The target is a CdvA-like coiled-coil domain-containing protein from Archaea.

Target sequence: MARKENSEEVEKANGDLVELEGIHFDNVLRSIDSHIGDVFDTDSLQKQFLSTVESLKEKEIKMREILLLMNGARKTLNEELSHRVKTEHSLSENLAALRQEKERMGELLLLHEQEIYTAQEEQKKLEKLTENLSLALVDMQNKLAENGQAPRK

Starting minibinder: MAKKKKKKKKRKVDKALDAIDELQRAFERVAYELSSYGEDVEDYDEAEEAFNNIRRLLEKARRA

In silico complex, binder last:
Amino acid sequence: MARKENSEEVEKANGDLVELEGIHFDNVLRSIDSHIGDVFDTDSLQKQFLSTVESLKEKEIKMREILLLMNGARKTLNEELSHRVKTEHSLSENLAALRQEKERMGELLLLHEQEIYTAQEEQKKLEKLTENLSLALVDMQNKLAENGQAPRK
Amino acid sequence: MAKKKKKKKKRKVDKALDAIDELQRAFERVAYELSSYGEDVEDYDEAEEAFNNIRRLLEKARRA
């Protein structure tokens, strides 16, 4: 996803807005200073006007600096949030895959347990058959030995 | 001559009043954005008073 590109576009737009507003403020203030000196009857009134304008300039600079800091902090937090969302999504996908692998391994273990049980039962059957055949062979050998002493029987 | 000089003064004051309105709108835009971050609006109230004081000074000069 191109979320990092969207953050850069937001930063550029915010920077342009602040830059444009600052330039506009300075130009208007300069225009006022250049045109207004002639209109006041007393030095006291002119001094009050200029002092008030300077106070407004100082307030605007302070507010703009705070706004820049807040926009920068917001941008940083949004970038961190975006990275955390991506990491959480990746971890969630990995967890789901591991759960599927665990389930598959459990199914294989059950199949192997069943195969072992079946093999053990077949071994028991073969052992019993072998024992029965051995007993039958011994019995036939005994009968042949008896018949060798008394052939027919 | 006196009429021309007084008329030129009124035009300067009128231009300054227009410029002050423009500055206040720009200032309010920045203050509005700061308030959206939960910042204190005290500096905005003080700036509004300062703009009003400037208008009073300009109107007084206009009438003289």

All structures and binding outcomes here are in silico predictions from a model of the interface, not measurements.

Q: What does I54V+L57R+K60R do on the binder's second helix?

A: It ranks far worse than the starting design, which remains the reference. Binder I54 originally rests on target F49, T52 and V53, binder L57 meets target Q48 and F49, and binder K60 only grazes target L45. The variant cannot be placed reliably. A smaller side chain and a new charge may spoil a greasy patch, but their effects cannot be separated.

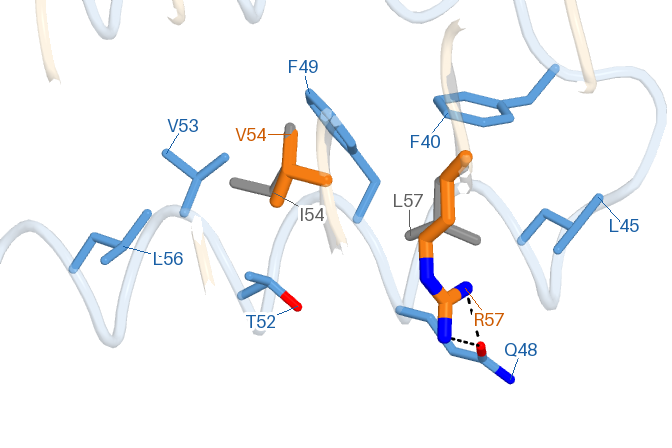
I54V and L57R near target L45, F49 and T52, with old side chains gray, new ones orange and target residues blue. Throughout, dashed lines are the polar contacts of just the one model drawn; the discussion ignores those that don't recur across predictions.

Q: How does L57M fare alone?

A: It is predicted to bind better and becomes the reference. Methionine keeps leucine's contacts with target Q48 and F49 and also reaches F40 and L45. Its longer, flexible chain probably fills this hydrophobic patch more completely.

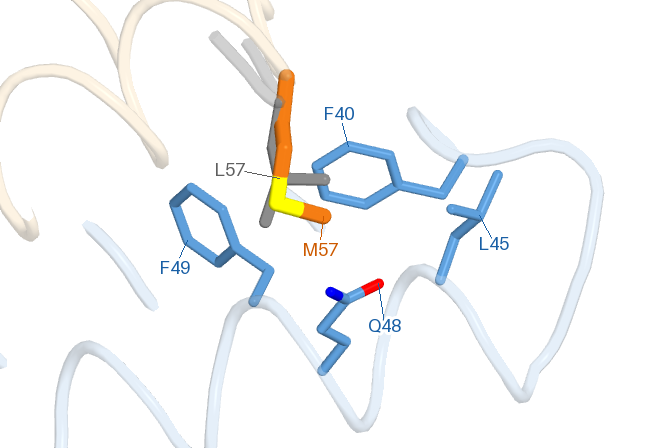
L57M beside target F40, L45, Q48 and F49.

Q: What about K9M, on the first helix?

A: This change is expected to hurt and is dropped. Binder K9 forms a salt bridge with target D41 and a hydrogen bond to the backbone of target V39. Methionine lies against target D38 and V39 but makes neither bond, suggesting that this acidic loop prefers a positive partner.

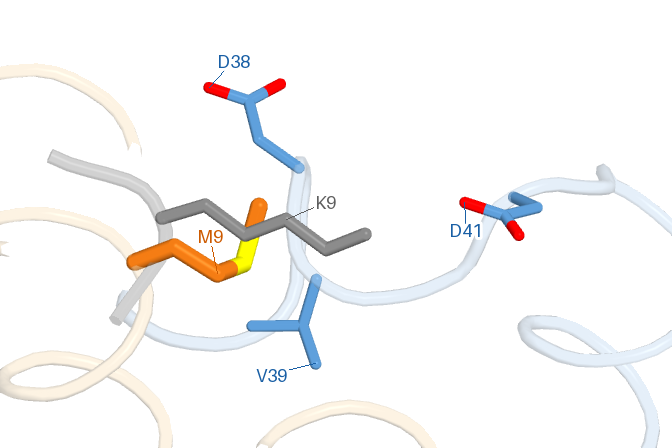
K9M beside target D38, V39 and D41.

Q: What happens with K15I+E46I+F51L?

A: It ranks far worse, so the reference stands. Beforehand, binder K15 lies against target H35, binder E46 brushes target K59, and binder F51 sits on target L56. The variant has no dependable modelled position, so its contacts cannot show which change is responsible.

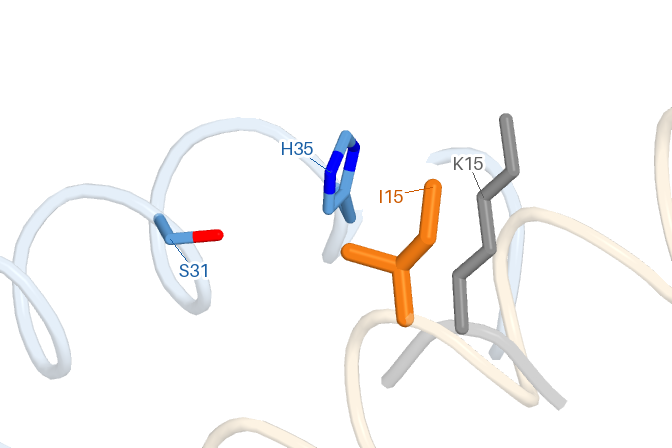
K15I near target S31 and H35.

Q: How does I20V+L23R+Y37S affect the first helix?

A: It is predicted to diminish binding and is not kept. Binder V20 loses isoleucine's contact with target I32. Binder L23 nestles among target F25, V28, L29 and I32, whereas arginine keeps only F25 of these and pairs with target E60, close to the like charge of R64. Binder S37 still touches target M70 but gives up L67, N71 and R74. Lost packing plausibly outweighs the new salt bridge.

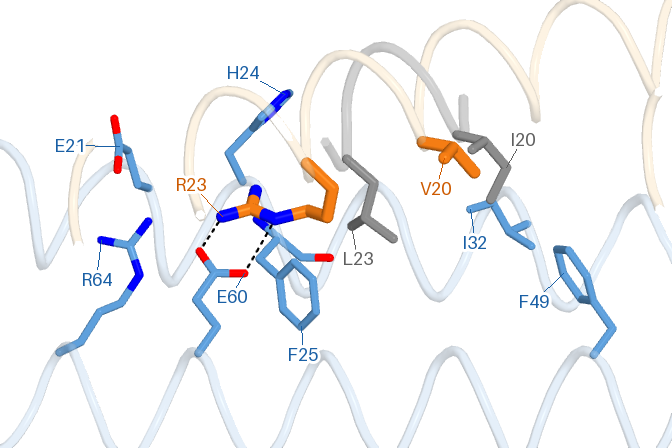
L23R and I20V near target F25, I32, E60 and R64.

Q: What does L58Y do near the end of the second helix?

A: It is predicted to bind far worse, and leucine stays. Leucine touches target F49, and tyrosine adds H35, V39 and F40. However, binder K9 loses its backbone hydrogen bond to target V39, and binder K15 leaves target H35. The bulky ring may win its contacts by displacing its neighbours.

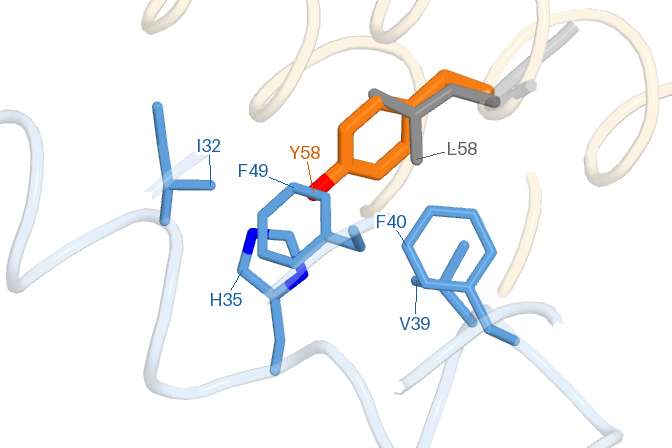
L58Y among target H35, V39, F40 and F49.

Q: How does F51V compare with the reference?

A: It ranks far worse and is discarded. Binder F51 leans on target L56, and with valine there is no trustworthy placement of the binder. The short, branched side chain may leave a gap at the interface or weaken the binder's own helix.

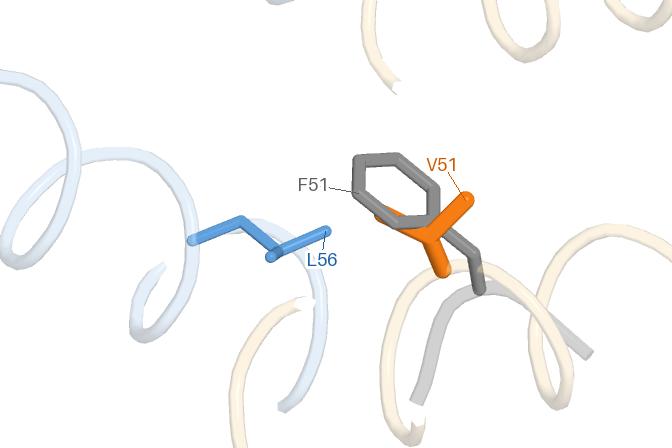
F51V beside target L56.

Q: What comes of I54L, a swap between isomers?

A: It is predicted to be beneficial and joins L57M in the reference. Leucine retains isoleucine's contacts with target F49 and T52 and adds V53, while binder E46 regains a salt bridge with target K59. Leucine branches farther from the backbone, which may suit both the helix and this surface.

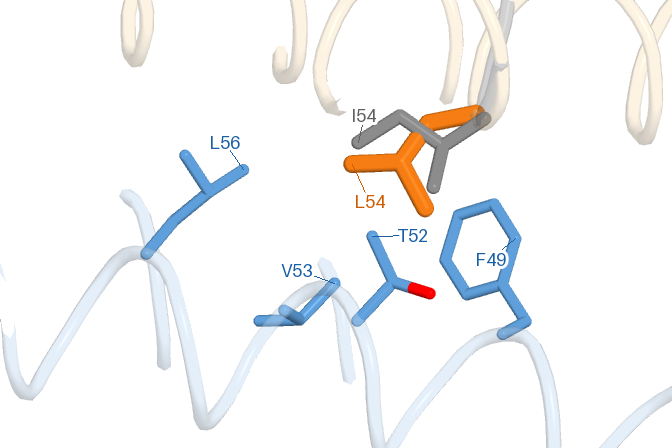
I54L facing target F49, T52, V53 and L56.

Q: What is the effect of K15A+E46D+L54D?

A: This step ranks worse and is set aside. Binder A15 still touches target H35, but the shorter binder D46 loses the salt bridge to target K59. Binder D54 keeps target F49 and T52 while losing V53. Burying a carboxylate against that largely nonpolar surface is probably costly, though it is not tested alone.

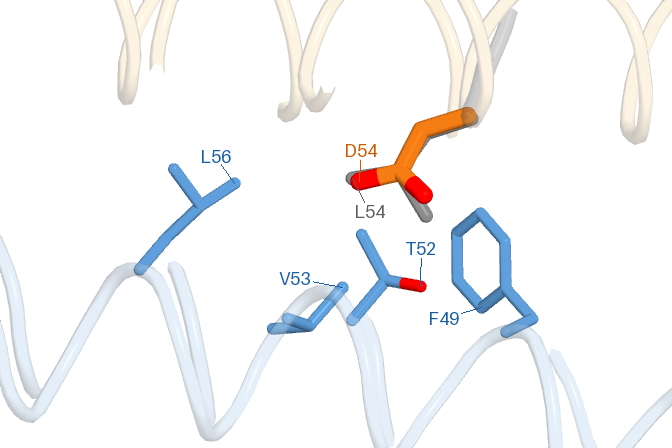
L54D facing target F49, T52, V53 and L56.

Q: And Y37S+F51V+L54M?

A: It is predicted to be strongly deleterious, so the reference holds. Binder S37 keeps only target M70, losing tyrosine's packing on L67 and hydrogen bonds to N71 and R74. Binder V51 still meets target L56, and binder M54 adds that residue to leucine's contacts. F51V already ranks far worse alone, so this says little about methionine at 54.

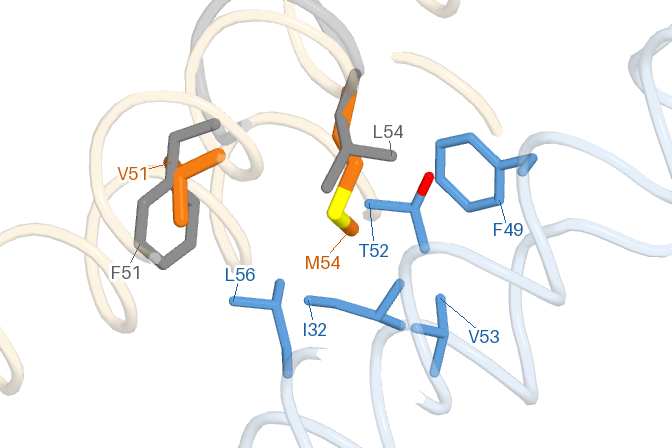
L54M and F51V near target F49, T52, V53 and L56.

Q: What does the extra carbon of V13I do?

A: It is predicted to be neutral, and valine is retained. Either side chain rests on target V39, and the larger one finds no new partner.

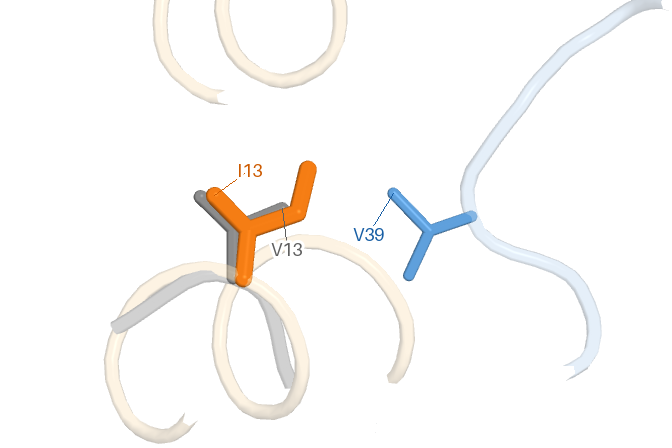
V13I beside target V39.

Q: How does L23M+E33R+D40A fare?

A: It is predicted to boost binding, and all three changes enter the reference. Binder M23 keeps leucine's contacts with target F25, V28, L29 and I32 and extends to L56. Binder position 33 touches target L67 before and after, and binder loop position 40 has no lasting target contact either way. Methionine's reach is a plausible cause, but removing two negative charges could also matter.

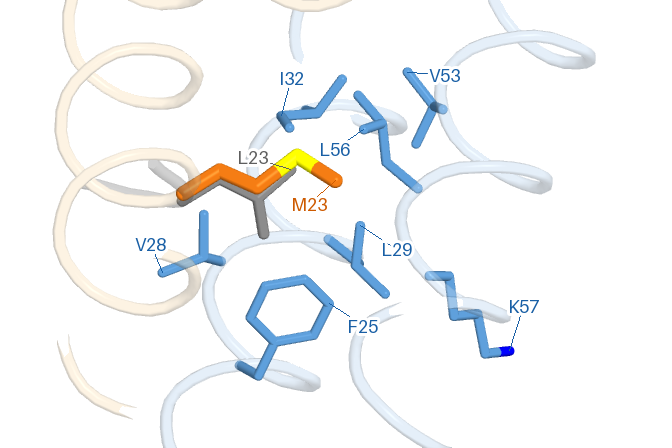
L23M among target F25, V28, L29, I32 and L56.

Q: What follows from V30Y?

A: It ranks worse and is not carried forward. Valine sits on target M63 and R64. Tyrosine also reaches target E21, E60 and L67, with hydrogen bonds to E60 and the G22 backbone. Meanwhile binder I20, E22 and A31 lose their packing on target F49, H24 and M63, respectively, so the ring may be nudging the helix out of place.

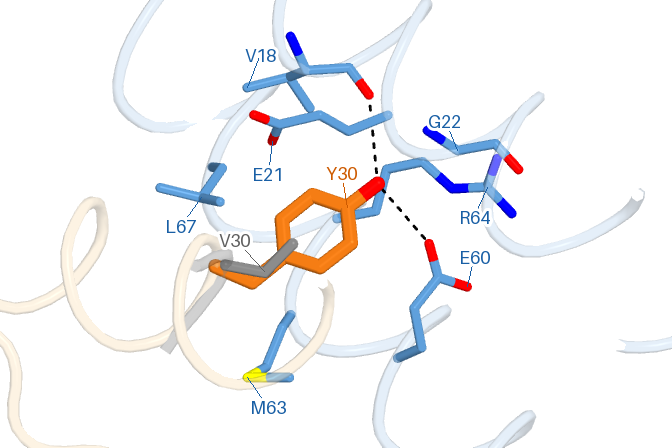
V30Y near target E21, G22, E60, M63 and R64.

Q: What does F27N+A31V+L54N do?

A: It is expected to hurt greatly, leaving the reference as it is. Binder F27 ordinarily covers target K59, E60 and M63, binder A31 also meets M63, and binder L54 lies on target F49, T52 and V53. No reliable arrangement emerges for the variant. Two polar asparagines probably remove useful hydrophobic surface, and valine may add crowding.

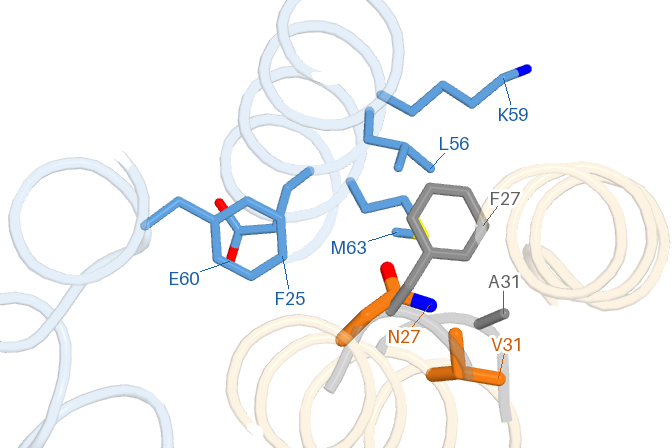
F27N and A31V near target K59, E60 and M63.

Q: How about L54Y alone?

A: It is predicted to bind far worse, so leucine remains. Leucine fits against target F49, T52 and V53, while the tyrosine variant's position is too uncertain to assign contacts. A large, rigid ring may simply not fit there.

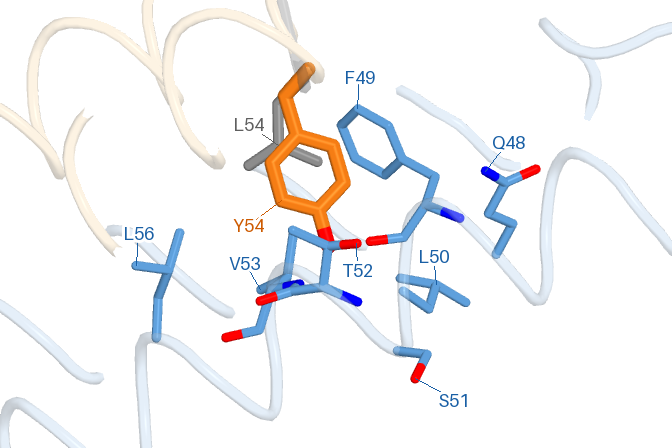
L54Y laid onto the reference's pose, near target F49, T52, V53 and L56.

Q: What happens with K9R?

A: It ranks about the same, and lysine stays. Arginine preserves both the contact with target V39 and the salt bridge to target D41. Together with K9M, this suggests that the positive charge matters more than which residue carries it.

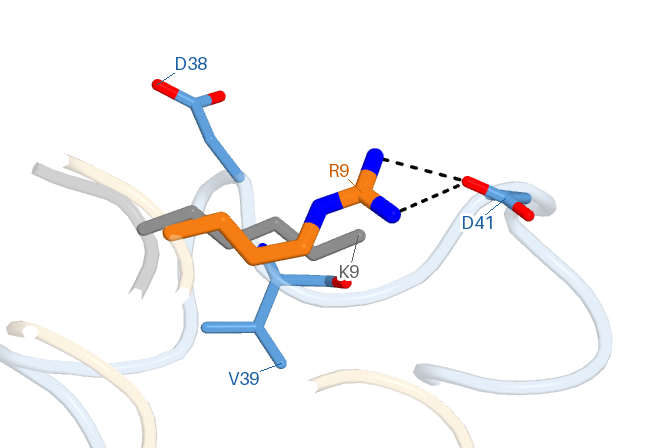
K9R beside target D38, V39 and D41.

Q: What does E42N do in the binder's loop?

A: It is predicted to be neutral and is not adopted. Neither side chain holds a contact with the target, which probably explains the indifference.

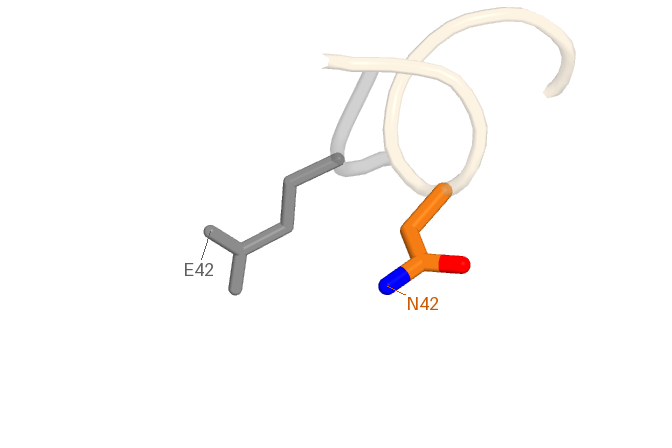
E42N, with no target residue close enough to draw.

Q: Which design ranks best overall?

A: The one carrying L23M+E33R+D40A+I54L+L57M ranks far better than the start, and its interface is predicted with confidence.

Final sequence: MAKKKKKKKKRKVDKALDAIDEMQRAFERVAYRLSSYGEAVEDYDEAEEAFNNLRRMLEKARRA

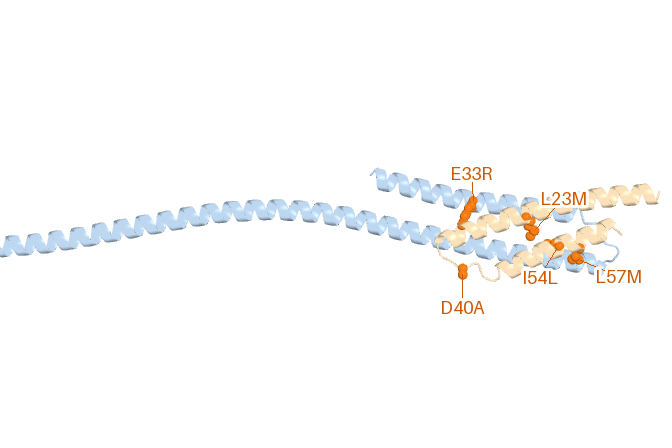
The final complex, with the target pale blue, the binder pale orange and side chains that differ from the start as orange spheres.

Q: What does this target want from a binder?

A: The predictions favor well-fitted nonpolar side chains along both binder helices. On the second, single changes support phenylalanine at 51 against target L56, leucine at 54 and 58 around target F49, and methionine at 57 reaching target F40 and L45. On the first, they support a compact valine at 30 by target M63, along with lysine or arginine at 9 for target D41. Methionine at binder position 23, phenylalanine at 27 and tyrosine at 37 also appear favored, though that evidence comes only from combined changes.

The predictions disfavor shrinking binder position 51 to valine, removing the charge at 9 and, less certainly, putting charged or polar residues at 23, 27, 54 or 57. They also disfavor tyrosine at 30, 54 and 58, even where it touches more of the target.